Tuning a helical minibinder against a K-box protein

The target was a K-box domain-containing protein from Andropogoneae: MNEIIDKYNTHSKNLGKTEQPSLDLNLEHSKYANLNEQLAEASLRLRQMRGEELEGLNVEELQQLEKNLESGLHRVLQTKDQQFLEQINDLERKWRSFFLHRNYRR

The starting binder had 79 residues: SEEIARLDREIGRLAHELRSIDLIIRIRIKLYALALISGPPSEETERHKRNLLESIDRAGREFERVGERYNRVVRERNA

Predicted complex (target, then binder):
């Protein structure tokens, strides 16, 4: 995993230093294509952690992300004052109230 | 009958979609909470918080639209 990122960084440096036009042109193209794909995936994950592009995740992935965030938030909140806790709880109560008012099961 | 089976599949699909939107909203609320308690304020962090609130609102409206469709299909199925 981190090896692929390290390969990209090393390969970029070597491209500037190597005497041969390419160490293996087909291999280098394949490495760049794979690295570009991994960078795109990492970029997507970062945007998802900003709350963007979550619609591409299935229910199981969404549940896992929500659970991870709950755990992380709980740890951070243990060190924050009561005022922030009340603001967060109020937002969650408002969403639950809105959800229950929809009668979508009828 | 075949029509009832079709309506039951649509109800299931809509229920699954509603669950996904609910989870997305819950995730965005938690991300908003993290943004409230993380780091010093800046133009970028304030913009991020506004964007999250707007995205929660949009997802809430989408939840309403899909929920109304769900309710209509349930009524049709039970008629």
């Amino acid at each position: 995993m981190n090896e692929i990122i390290d390969k990209y960084n090393t390969h970029s440096k070597n491209l500037g230093k190597t005497e041969q036009p390419s160490l293996d042109l087909n291999l280098e193209h394949s490495k760049y294509a794979n690295l570009n794909e991994q960078l795109a995936e990492a970029s997507l994950r970062l945007r998802q952690m900003r709350g963007e592009e979550l619609e591409g995740l299935n229910v199981e992935e969404l549940q896992q992300l929500e659970k991870n965030l709950e755990s992380g938030l709980h740890r951070v909140l243990q060190t924050k004052d009561q005022q922030f806790l009340e603001q967060i709880n109020d937002l969650e109560r408002k969403w639950r109230s809105f959800f229950l008012h929809r009668n979508y099961r009828r | 009958s075949e029509e009832i089976a079709r309506l039951d599949r649509e109800i299931g699909r809509l229920a699954h979609e509603l669950r996904s939107i609910d989870l997305i909203i819950r995730i965005r609320i938690k991300l908003y909470a993290l943004a409230l308690i993380s780091g010093p304020p800046s133009e970028e962090t304030e913009r991020h918080k506004r964007n999250l609130l707007e995205s929660i609102d949009r997802a809430g409206r989408e939840f309403e639209r899909v929920g109304e469709r769900y309710n209509r299909v349930v009524r049709e199925r039970n008629a």

The binder's first helix lay along a largely hydrophobic stretch of the target that included L54, V59, L62, L69 and L73, flanked by acidic E55 and E66. Its second helix reached target R50, W95, F99 and R102. All structures and binding outcomes here were computed by a model, not measured. Each variant changed the best binder so far, called the baseline, and residues below are the binder's unless marked as the target's.

Variant 1 combined R28E and I29V in the first helix. R28 had formed a salt bridge with target E55 and a hydrogen bond to the target G51 backbone, while I29 grazed target W95. This binder was predicted to stick far worse than the baseline. The model could not place it reliably, plausibly because a glutamate facing target E55 turned attraction into repulsion.

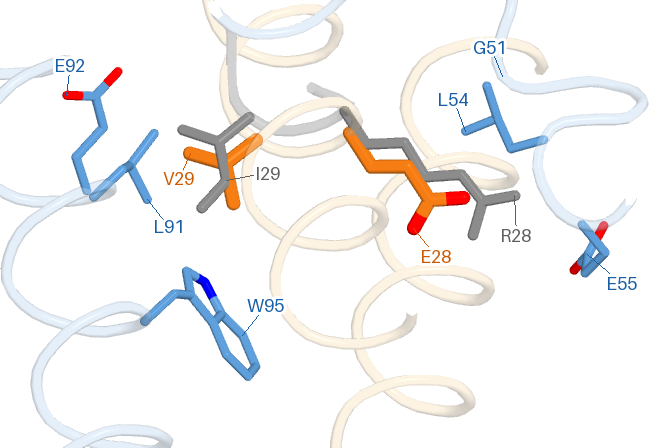
R28E and I29V near target G51, E55 and W95, with old side chains gray, new ones orange and target residues blue. The close-ups each come from a single predicted structure, whose polar contacts are dashed; only those that persist from model to model count as bonds in the text.

Variant 2 tried I25H and A33L, where I25 had rested on target W95 and A33 on target L73 and I88. With these changes, predicted affinity fell. Both new residues kept the same partners, so the contacts did not explain the drop.

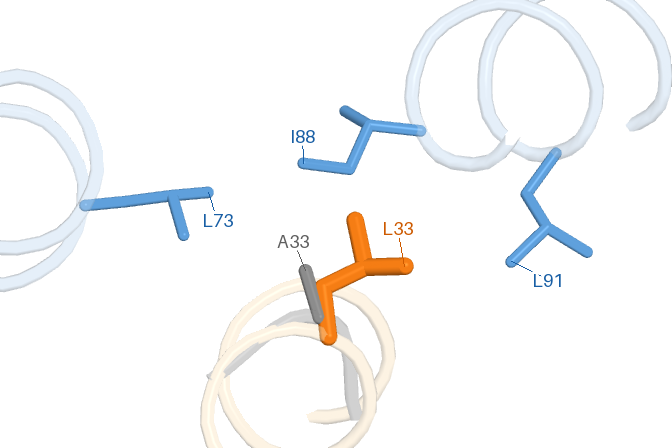
A33L beside target L73, I88 and L91.

Variant 3 carried R19S, D22L, R26F and N71V. R19 had touched target V59, D22 hydrogen-bonded to target W95, R26 sat near the like-charged target R96, and N71 brushed target R102. The modelled grip was far worse, with no dependable binding arrangement. Stripping out these polar groups may have cost more than any relief from repulsion.

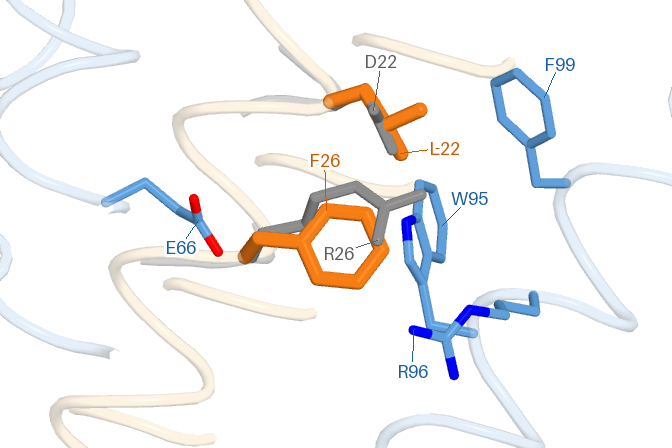
R26F and D22L overlaid on the earlier pose, near target E66, W95, R96 and F99.

Variant 4 brought K30T, L31A, A33L and H48Y. K30 had made salt bridges to target E66 and E92, L31 touched target M49 and L69, A33 met target L73 and I88, and H48, on the second helix, leaned on target R50. Computationally, it bound favorably compared with the baseline and replaced it. The binder shifted, putting T30 against target L69 and L73, A31 against target R50 and L33 against target L73, while Y48 hydrogen-bonded to the target R50 backbone. Smaller residues at 30 and 31 perhaps let the helix reseat and accommodate L33.

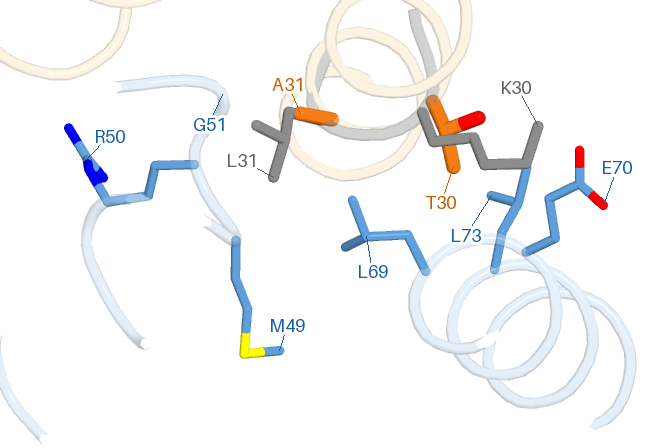
K30T and L31A near target M49, R50, L69 and L73, with the old binder overlaid on the new pose.

Variant 5 made I25H, K49L, R65A and G67F, at positions that then had no consistent target contact. It was predicted to stick better and became the baseline. The new residues found no steady partners either, although the binder moved and I37 traded target V76 for target K80. The contacts left this gain unexplained.

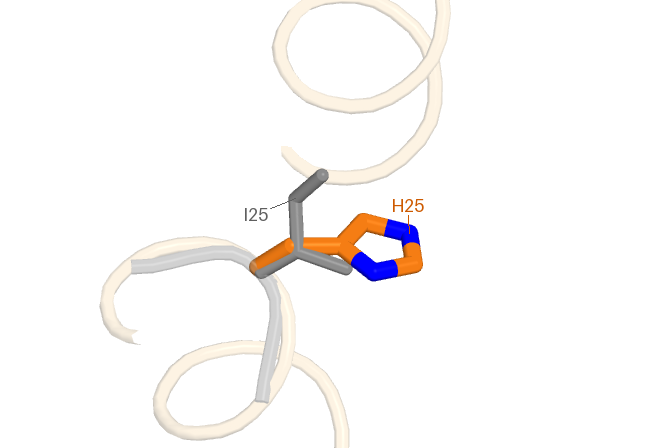
I25H, with no target residue near enough to draw.

Variant 6 combined R19E, S20I, I27V and Y48R. R19 and, faintly, S20 had touched target V59, I27 nestled among target L54, L62, L65 and L69, and Y48 held target R50. Expected affinity fell sharply, and no clear complex emerged. Shortening I27 may have underfilled that hydrophobic patch, while R48 may have repelled target R50.

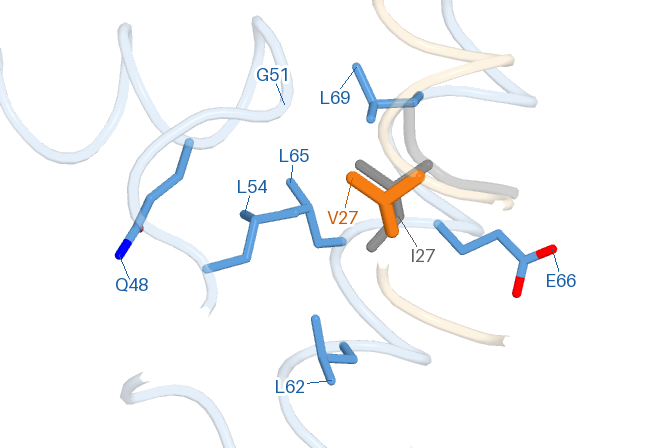
I27V among target L54, L62, L65 and L69.

Variant 7 tried I37A and L53A. I37 had lain against target K80, and L53 had no regular partner. In the model this binder gripped better, so both changes were kept. A37 made a backbone hydrogen bond to target K80 and touched target F84, while A53 grazed target W95. Less bulk probably allowed the accompanying shift, which brought H25 and I29 onto target W95 and L18 onto target Y104.

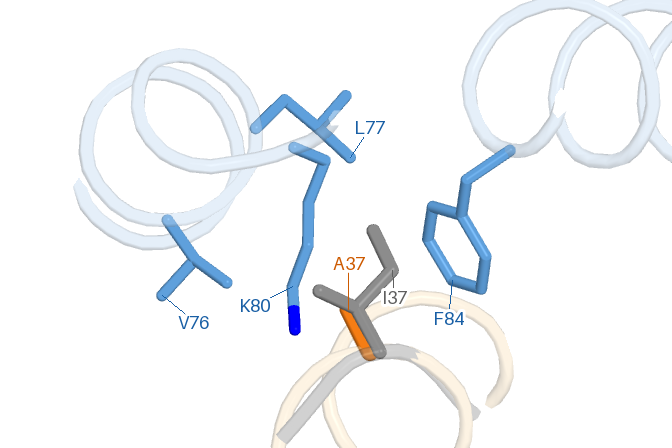
I37A near target V76, K80 and F84, with the old binder overlaid on the new pose.

Variant 8 carried I29P and L33E. I29 had contacted target W95, and L33 sat among target L73, I88 and L91. Its computed binding compared very unfavorably with the baseline, and its placement was uncertain. Proline likely disrupted the helix, and glutamate would put a charge among nonpolar side chains.

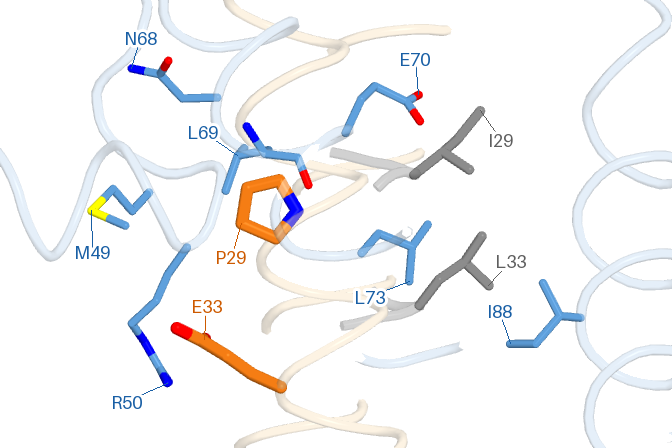
L33E and I29P overlaid on the earlier pose, with target L69, L73 and I88.

Variant 9 made A15V, R19L, L36M and Y70R. A15, R19 and L36 had touched target R105, V59 and F84 respectively, while Y70 lay against target Y104 and hydrogen-bonded to the target R105 backbone. It was predicted to stick far worse. L19 still reached target V59, but V15 and R70 only skimmed the target's tail and M36 lost contact. Replacing an aromatic ring with a positive charge beside that arginine-rich tail was one likely problem.

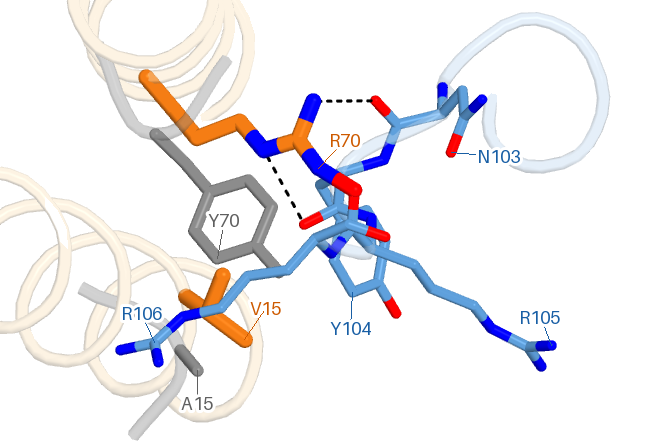
Y70R and A15V beside target N103, Y104, R105 and R106.

Variant 10 brought H16F, L18F, A31L and L36M, whose old residues had met target V59, Y104, R50 and F84 respectively. Predicted affinity dropped steeply, and the model found no convincing fit. Added bulk, including leucine back at 31, may have been incompatible with the shifted helix.

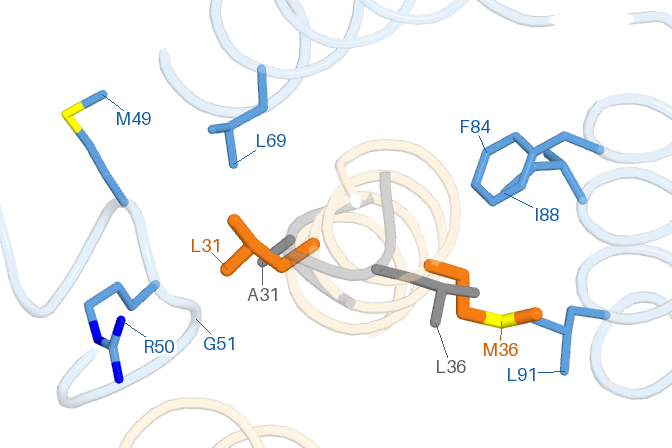
A31L and L36M overlaid on the earlier pose, near target M49, R50, L69 and F84.

Variant 11 paired Y48H with R61A. Y48 had hydrogen-bonded to the target R50 backbone, and R61 only brushed target F98. The modelled grip improved, making this the baseline. The restored histidine kept that bond and added others to target R50 and E52, while H25 gained one to the target W95 backbone and R28 lost its bond to target G51. A compact ring that can donate and accept hydrogen bonds seemed to suit this polar spot.

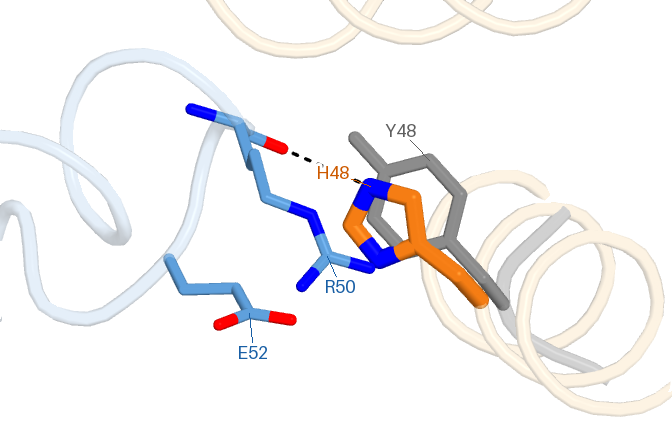
Y48H beside target R50 and E52.

Variant 12 combined I11L, R26N, L52E and F67M. I11 had touched target R105, R26 now paired with target E66, L52 met target G51, and F67 lay on target R102 and N103. Computationally, it bound much less favorably. N26 hydrogen-bonded to target E66 and R96, M67 moved to target Y104, L11 lost contact, and H25 let go of target W95. The lost salt bridge, and the binder's new E52 sitting near the target's own E52, suggested an electrostatic penalty.

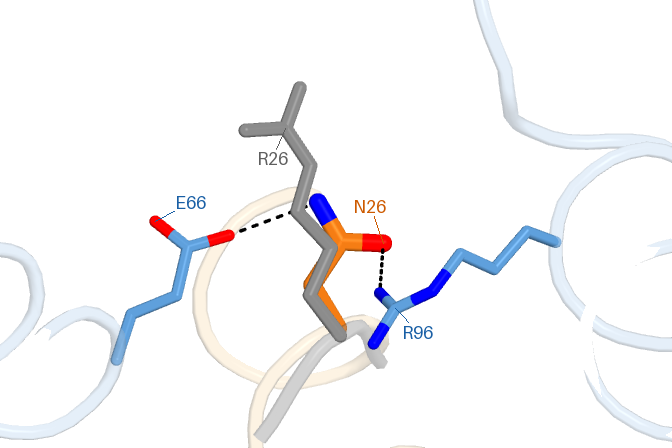
R26N beside target E66 and R96.

Variant 13 tried L18S and A53I, where L18 had rested on target Y104 and A53 just reached target W95. It was predicted to stick far worse, with no trustworthy placement. Serine probably gave up hydrophobic contact, and isoleucine may have crowded position 53.

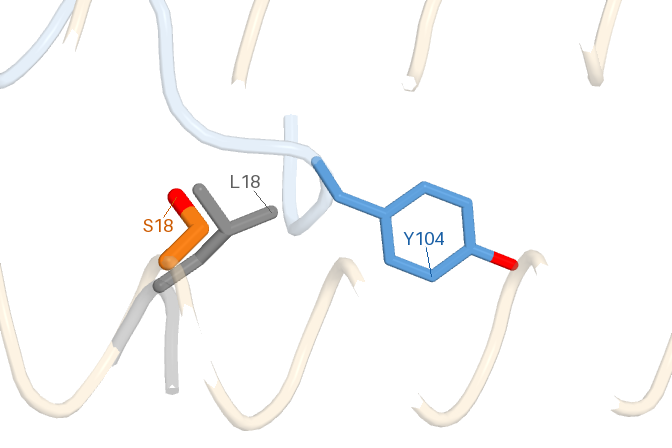
L18S beside target Y104.

Variant 14 carried R19K, I24F, L34N and A37F. R19 had touched target V59, I24 target L54 and L62, L34 target L69, L73 and V76, and A37 target K80 and F84. Expected affinity fell a long way, and the model settled on no reliable complex. Asparagine was likely too polar for its surroundings, and the phenylalanines may have been too large.

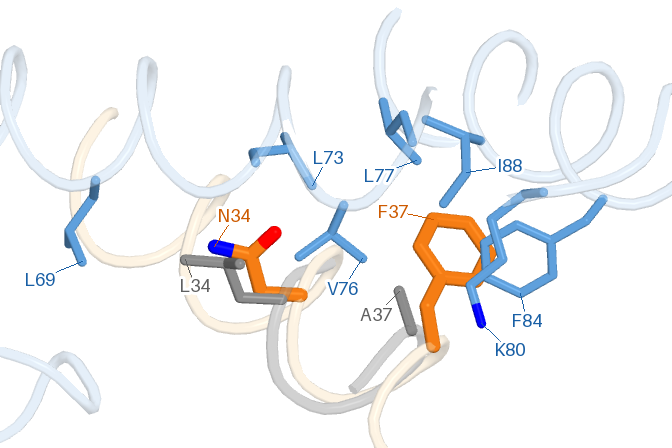
A37F and L34N overlaid on the earlier pose, near target L69, L73, K80 and F84.

Variant 15 made L34A and A59I. L34 had covered target L69, L73 and V76, while A59 skimmed target F98 and F99. The predicted grip was far weaker, and the binding geometry was unresolved. A second setback involving L34 suggested that its hydrophobic bulk mattered, although neither variant changed it alone.

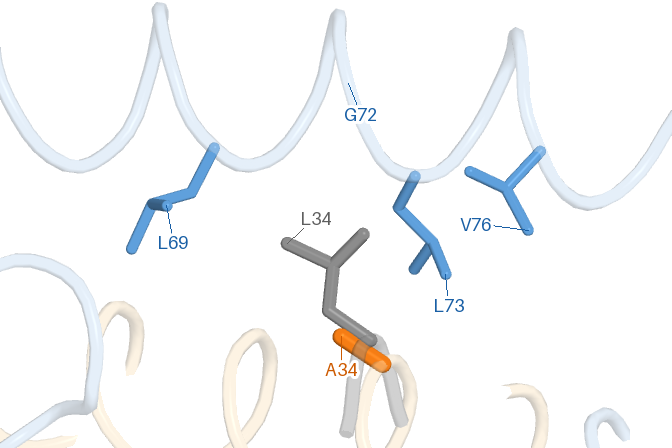
L34A overlaid on the earlier pose, near target L69, G72, L73 and V76.

Variant 16 brought L18K, R19K, A59N and F63H. L18 had touched target Y104, R19 met target V59, A59 grazed target F98 and F99, and F63 lay among target F99, R102 and Y104. Its computed binding was far less favorable than the baseline's. The binder shifted, and of the new residues only K19 kept a steady contact. The more polar replacements were probably poor partners for the target's aromatic rings.

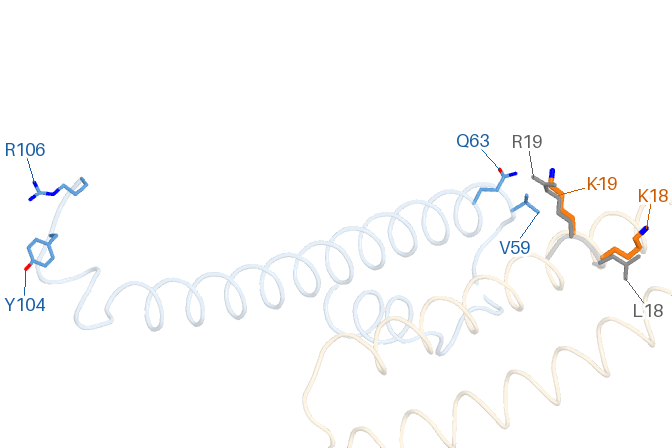
R19K and L18K near target V59, Q63, Y104 and R106.

The best design was variant 11, predicted to bind far better than the start. It carried I25H, K30T, L31A, A33L, I37A, K49L, L53A, R61A, R65A and G67F, with position 48 back at histidine.

Its sequence was: SEEIARLDREIGRLAHELRSIDLIHRIRITAYLLALASGPPSEETERHLRNLAESIDRAGAEFEAVFERYNRVVRERNA

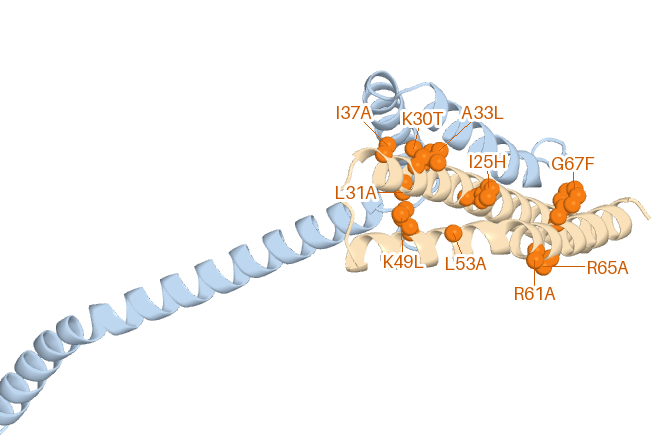
The whole final complex, with the target pale blue, the binder pale orange and side chains that differ from the start as orange spheres.

Because changes always came in groups, preferences at single positions remained inferences. The predictions favored aliphatic side chains at binder positions 23, 24, 27, 33 and 34 against the target's leucine-rich stretch, with small residues at 30, 31, 37 and 53. They favored covering the target's aromatic region, W95 to Y104, with rings and nonpolar side chains such as the binder's L18, H25, I29, F63 and Y70. At the polar edges, they favored arginines at 26 and 28 opposite target E66 and E55, and histidine at 48 beside target R50 and E52. They disfavored variants that put proline in the first helix, made hydrophobic contacts polar, enlarged 31, 37 or 53, or set glutamate against the target's acidic loop.